Substitutions in a minibinder against a bacterial response regulatory domain

The target was a bacterial response regulatory domain-containing protein, with the sequence: MKTILVFDRYPNMLKAFDRFLSQEKYRVLTTNTLEEAFGIINVVRVDLMIMDTGKNSEELILKTEKIIREKNLTLPILLTATYNDTLTEKAARELGAAYIILKPFDPKDMKRVIRELIKKNNLN

The starting minibinder had the sequence: MTREELEEFLQEVLDEVEEYGEYGDEDEMPDAFISLVYLLASVAGDDDFYEEYDADELKDLYREKRRERRR

All structures and changes in binding described here were predicted by computation, and none was measured.

The Tyr20Leu/Tyr23Glu mutant was compared with the starting binder, the first parent, and its predicted binding was about equivalent. Tyr20, in the binder's first helix, had rested against target Tyr10, and Tyr23, in the following loop, against target Arg9 and Tyr10. Neither replacement made a steady contact, which suggested that the rings had contributed little. The parent was kept.

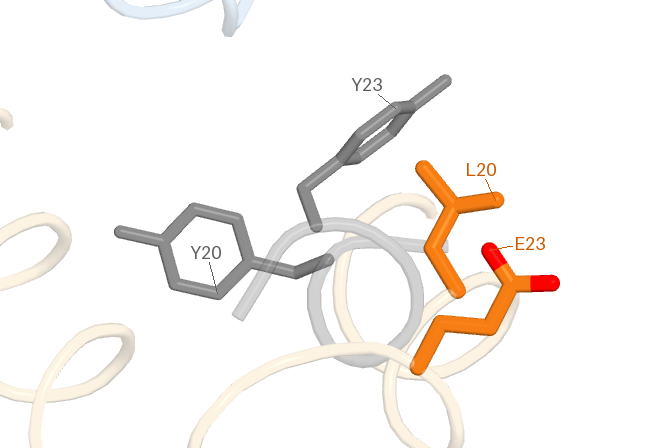
Tyr20Leu and Tyr23Glu, with the old binder laid onto the new pose, old side chains gray and new ones orange; target residues, blue in other close-ups, are too distant to be drawn. The close-ups each come from a single predicted structure, whose polar contacts are dashed; the text counts only contacts that most of the models share.

In the Met1Glu/Ser35Trp/Tyr38Phe mutant, the binder's predicted hold on the target was weaker. Met1 had touched target Arg19. In the second helix, Ser35 had hydrogen-bonded to the backbone of target Phe105, and Tyr38 had lain against target Pro107. Tryptophan may have been too large for the serine's place, but the mutant could not be positioned reliably enough to tell.

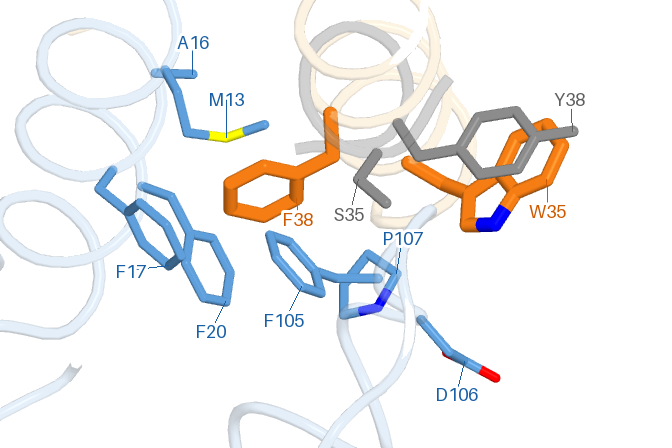
Ser35Trp and Tyr38Phe, with target Met13, Phe17, Phe20, Phe105 and Pro107.

With Tyr20Glu/Asp46Gln, recognition of the target was predicted to improve greatly. Glu20 exchanged the tyrosine's contact with target Tyr10 for a salt bridge to target Lys15. Binder Glu22 settled against target Tyr10 and Pro11, and Glu16 now bonded to target Asn12 through its backbone, while Val13 lost touch with Asn12 and Tyr23 with Arg9. Loop residue 46 made no steady contact in either form, so the new charge pair and the adjustments around it were the likelier cause, although neither substitution was tested alone. This mutant became the parent.

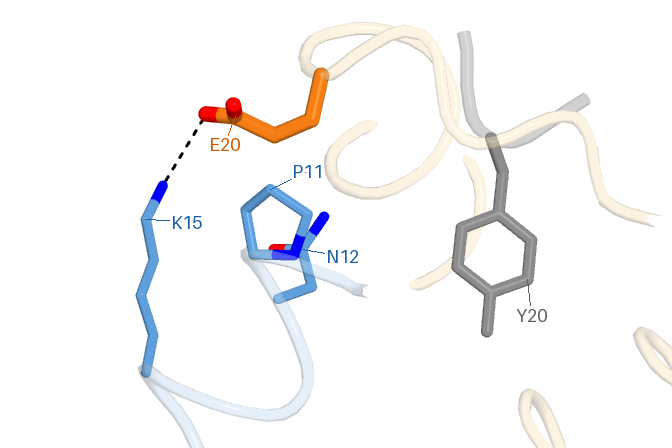
Tyr20Glu, with the old binder laid onto the new pose, beside target Pro11, Asn12 and Lys15.

Predicted affinity for the Glu22Leu/Val43Tyr mutant fell sharply. Glu22 had hydrogen-bonded to target Asn12, including its backbone; a leucine side chain cannot form such bonds, and this one only grazed target Tyr10 and Pro11. At the end of the second helix, Tyr43 kept the valine's contacts with target Arg19 and Gln23 but lost target Phe20. Either the polar or the nonpolar loss could have been responsible.

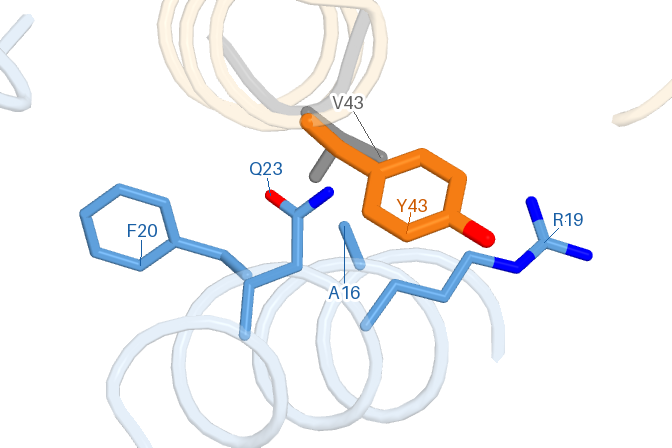
Val43Tyr, with target Ala16, Arg19, Phe20 and Gln23.

For this binder, Glu16Lys/Asp48Val was roughly neutral in predicted binding. Residue 16 reached target Asn12 through its backbone, and that bond survived the reversal of charge. Val48 gave up the salt bridge between the binder's loop and target Lys108 at no evident cost, perhaps because exposed charge pairs compete with water. The parent was retained.

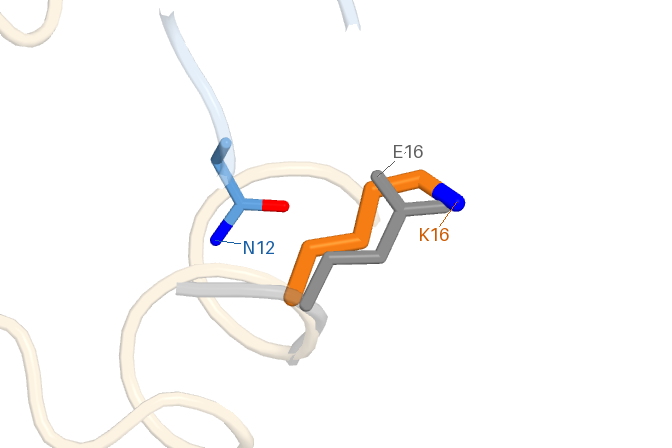
Glu16Lys, with target Asn12.

The Asp27Ile/Ser35Tyr/Leu40Phe mutant showed greatly diminished binding in the model. Ile27 lost the aspartate's faint contact with target Thr82 and Tyr83. The aromatic residues reached further than their predecessors, Tyr35 to target Met13 and Phe40 to target Arg19, and binder Glu28 gained a hydrogen bond to target Tyr10. Glu22, however, lost its bonds to target Asn12. Added bulk on the second helix may have shifted the binder at that loop's expense.

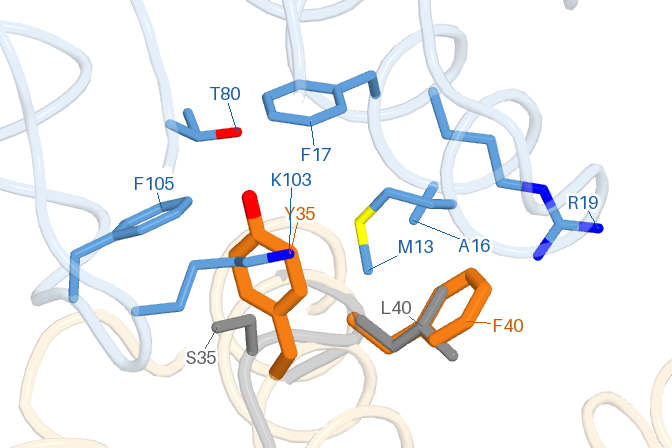
Ser35Tyr and Leu40Phe, with target Met13, Ala16, Arg19, Lys103 and Phe105.

When Val43Ala/Tyr50Met was set against the parent, its predicted binding was worse. Ala43 kept the backbone hydrogen bond to target Gln23 but no longer reached target Phe20. Loop residue Tyr50 had stretched across target Phe105, Asp106 and Pro107, whereas methionine touched only Asp106. Both substitutions thinned the nonpolar packing, a plausible reason for the decline.

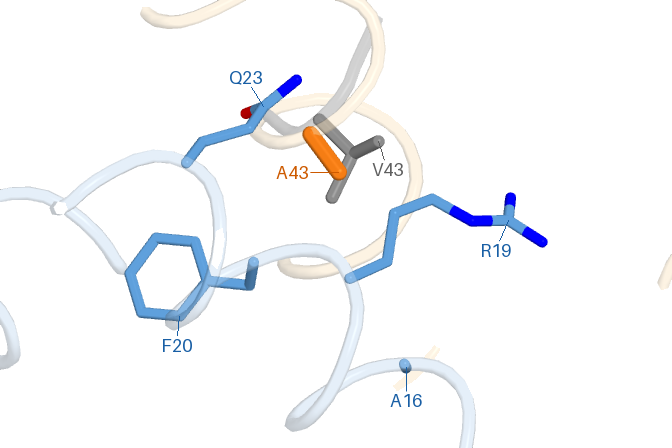
Val43Ala, with target Ala16, Arg19, Phe20 and Gln23.

In the Leu36Tyr/Ala55Ile mutant, the modelled hold on the target was much weaker. Leu36 had fitted against target Asn12 and Met13, and tyrosine extended to target Ala16 as well. Yet the neighboring Glu16 bond to target Asn12 and Glu20 bridge to target Lys15 both disappeared, as though the ring had wedged the first helix away. In the third helix, Ile55 lost the alanine's marginal contact with target Pro104.

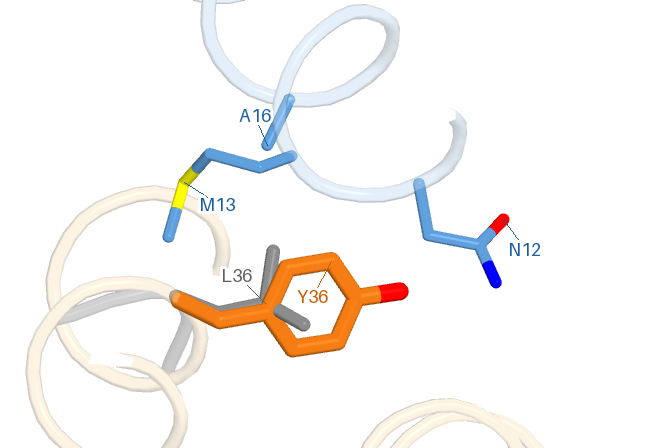
Leu36Tyr, with target Asn12, Met13 and Ala16.

On introducing Ser35Thr/Ser42Ile/Glu51Asp, predicted recognition improved. Thr35, only a methyl group larger than serine, added target Met13 and Pro104 to the existing contacts with Lys103 and Phe105. Ile42 met the same target residues as serine had, Phe20 and Pro107, with a hydrocarbon surface better suited to them. Asp51 preserved a salt bridge to target Lys108, though it remained near the like-charged target Asp106. The backbone of binder Asp47 also bonded to Lys108, while Leu39 lost contact with target Phe105 and Tyr50 with target Pro107. Better nonpolar packing probably helped, but the credit could not be divided. All three substitutions were carried into the new parent.

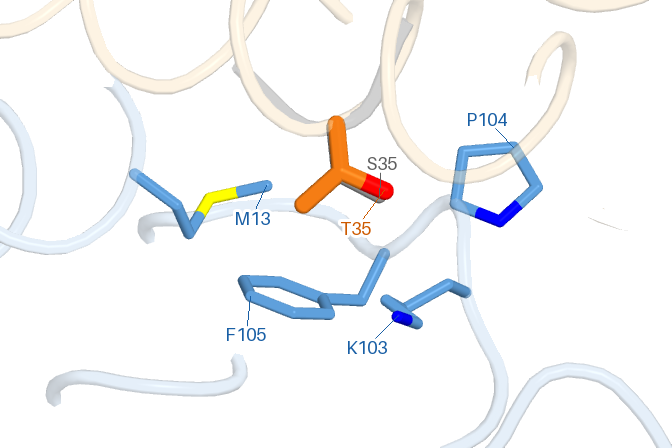
Ser35Thr, with target Met13, Lys103, Pro104 and Phe105.

Computed affinity for the Val43Ala/Tyr50Pro mutant dropped steeply. This time Ala43 retained the valine's partners, including target Phe20. Pro50 lost the tyrosine's hold on target Phe105 and Asp106, and binder contacts from Glu22 to Asn12 and Thr35 to Pro104 were also reduced. Proline, which removes the aromatic ring and restricts the loop backbone, was the more likely cause.

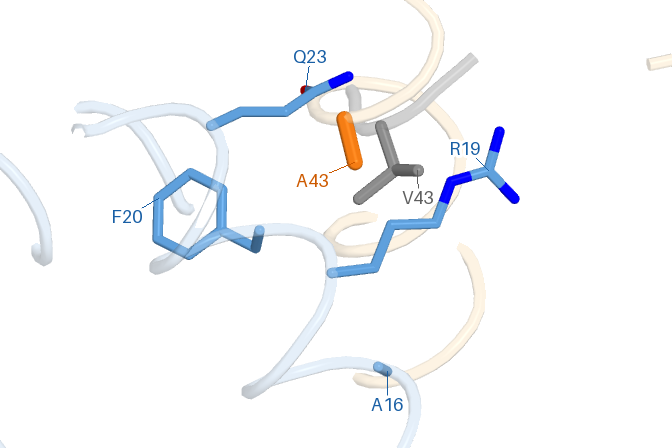
Val43Ala, with target Ala16, Arg19, Phe20 and Gln23.

Glu20Ile/Leu36Gln hindered predicted binding. Ile20 touched target Asn12 but could not pair with target Lys15, and the polar Gln36 lost the leucine's contact with target Met13. Binder Glu22 also let go of Asn12. Each site had apparently received the kind of chemistry that suited the other.

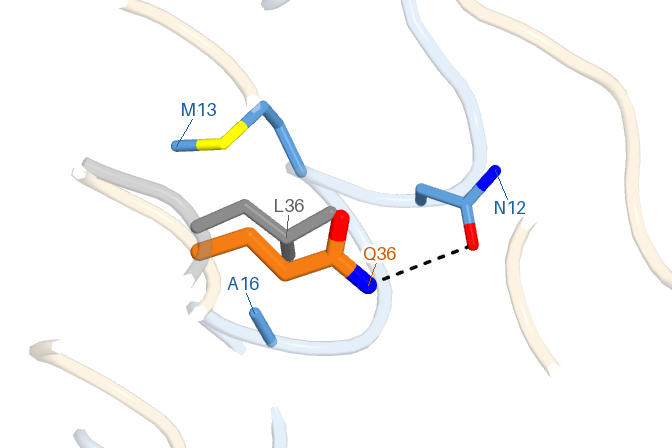
Leu36Gln, with target Asn12, Met13 and Ala16.

The Val17His/Val43Thr/Lys59Gln mutant had markedly diminished predicted binding. His17, like the valine, only brushed target Asn12, and Gln59 lost a slight contact with target Pro104. Threonine resembles valine in shape but replaces a methyl with a hydroxyl, and Thr43 no longer packed against target Phe20. Binder Leu40 left target Ala16, and Glu22 loosened from Asn12 as Glu20 moved onto it. These modest shifts did not fully explain so large a decline.

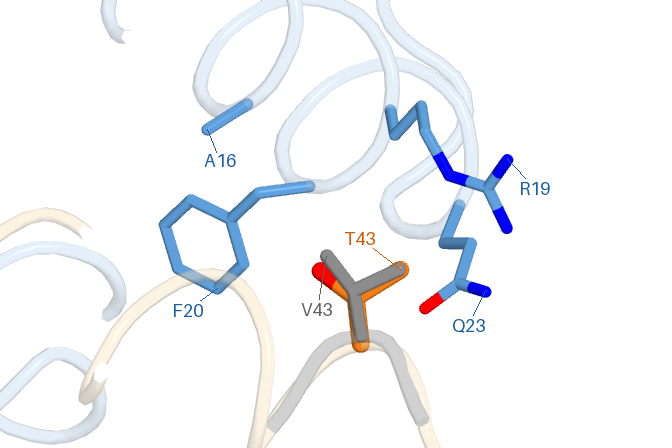
Val43Thr, with target Ala16, Arg19, Phe20 and Gln23.

Compared with the parent, Ala32Ser/Ile42Val was predicted to bind about equally well. Alanine had scarcely reached the target, whereas Ser32 touched target Tyr10 and hydrogen-bonded to target Lys103. Val42 still covered target Phe20 and Pro107, suggesting that a smaller branched side chain could serve there. Binder Tyr50 regained target Pro107, while Asp47 lost its bond to target Lys108. The parent was unchanged.

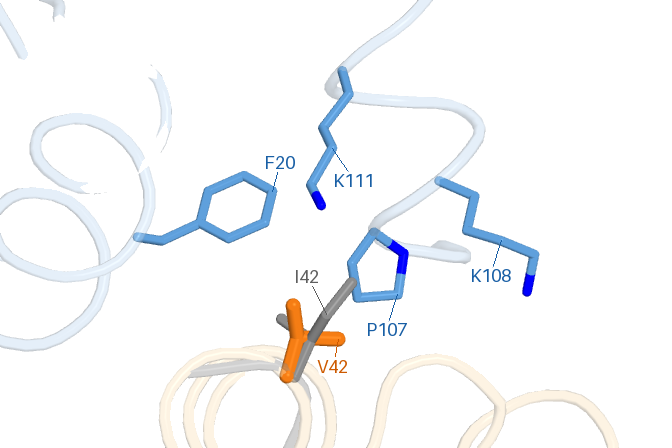
Ile42Val, with target Phe20, Pro107, Lys108 and Lys111.

In the Glu28Gln/Leu39Tyr/Ala55Met mutant, the predicted hold was far weaker, and no dependable arrangement of the complex emerged. Glu28 had formed a salt bridge with target Arg9, despite lying near target Asp52, and Ala55 had been peripheral. Leu39 had sat among target Ala16, Phe17, Phe20 and Pro107. A larger, hydroxyl-bearing ring may have fitted this hydrophobic site poorly, though the loss of charge at 28 could also have mattered.

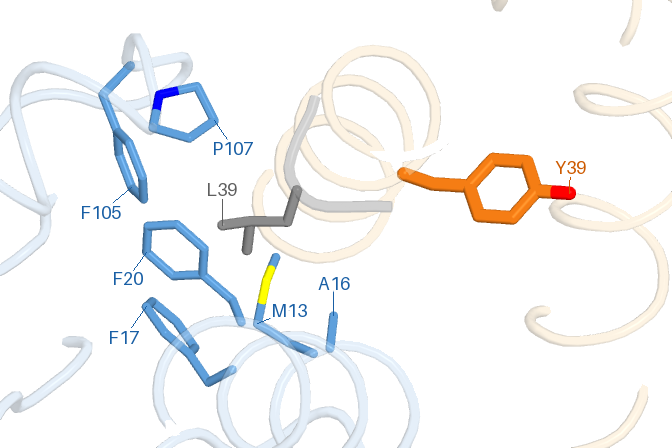
Leu39Tyr, with the mutant laid onto the parent's pose, among target Met13, Ala16, Phe17, Phe20, Phe105 and Pro107.

With Leu36His/Ile42Leu/Tyr50Phe, recognition was predicted to deteriorate severely. The parent residues had packed against target Asn12 and Met13, Phe20 and Pro107, and Phe105 and Asp106, respectively. The new pose was too uncertain to interpret. Histidine was the greatest chemical departure, and its polar ring may have suited Met13 poorly, but the two conservative substitutions could not be cleared.

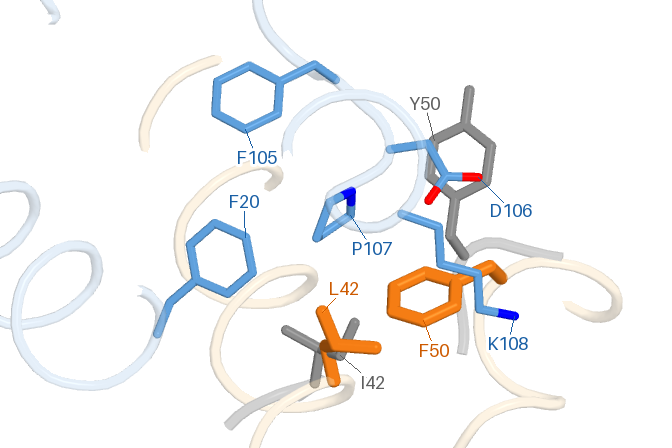
Ile42Leu and Tyr50Phe, with target Phe20, Phe105, Asp106, Pro107 and Lys108.

Predicted affinity for the Glu22Arg/Tyr38Pro/Tyr50Asp mutant went down greatly, leaving no trustworthy pose. Arg22 replaced the glutamate that had bonded to target Asn12. Pro38 removed a ring from target Pro104 and Pro107 and put a helix breaker in the main binding helix. Asp50 introduced a negative charge where tyrosine had lain against target Asp106. Any of these could have been damaging.

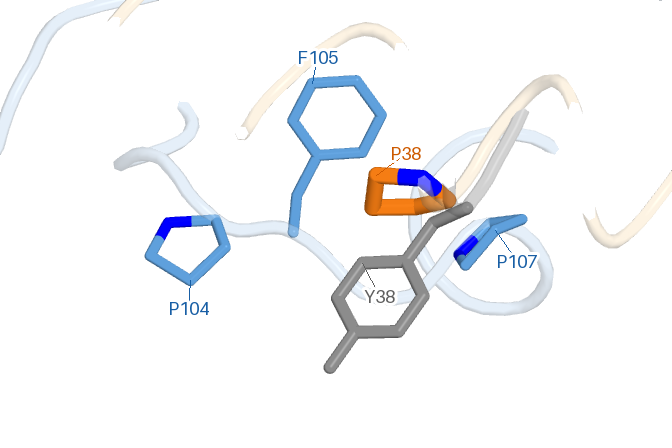
Tyr38Pro, with target Pro104, Phe105 and Pro107.

For this parent, Glu20Ile/Asp31Ile/Thr35Phe strongly hindered predicted binding, and the binder's placement was again uncertain. Ile20 removed the charge that had paired with target Lys15, and Ile31 replaced an aspartate lying against target Thr82, Lys103 and Pro104. Phe35 may have crowded the space beside target Met13 and Phe105, consistent with the tryptophan and tyrosine mutants at this position.

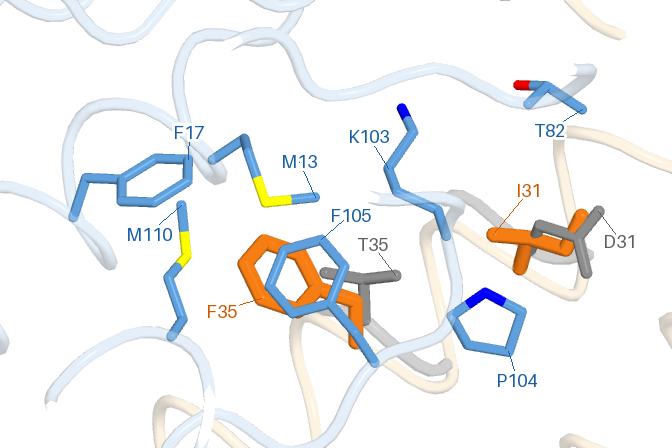
Asp31Ile and Thr35Phe, with target Met13, Thr82, Lys103, Pro104 and Phe105.

The best design was therefore Tyr20Glu/Ser35Thr/Ser42Ile/Asp46Gln/Glu51Asp, which had a confidently modelled interface and was predicted to bind far better than the starting binder. Its sequence was: MTREELEEFLQEVLDEVEEEGEYGDEDEMPDAFITLVYLLAIVAGQDDFYDEYDADELKDLYREKRRERRR

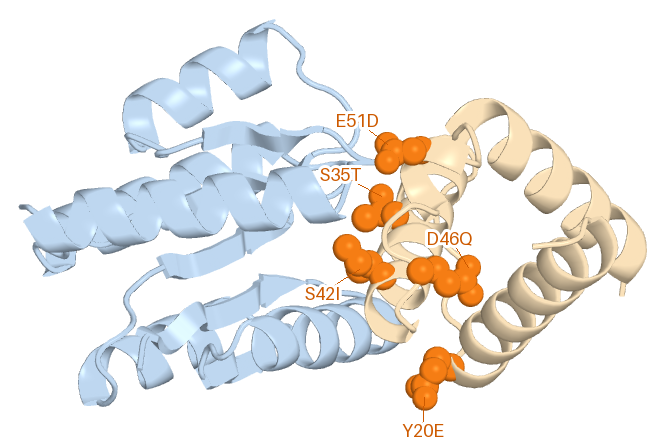
The final complex, with the target pale blue, the binder pale orange and the side chains that differ from the start as orange spheres.

The predictions favored a binder whose second helix laid compact, mostly nonpolar side chains on the target's Met13, Ala16, Phe17, Phe20 and Pro104 to Pro107. This meant a small residue such as threonine at binder position 35, leucines at 36, 39 and 40, isoleucine or valine at 42, and valine at 43, with tyrosines at 38 and 50 flanking the patch. At the polar rim they favored acidic side chains: Glu20 for target Lys15, Glu22 for hydrogen bonds to target Asn12, and Glu28 for target Arg9. Binder positions 16, 23 and 48 appeared tolerant.

Since substitutions always came in groups, these preferences were inferences. The features to avoid, on the predicted evidence, were aromatic rings at 35, 36, 39, 40 and 43, polar replacements at 36 and 43, proline at 38 or 50, and loss of the glutamates at 20 and 22. Extra contact from a bulky side chain was not favored when it came at the expense of the neighboring polar bonds.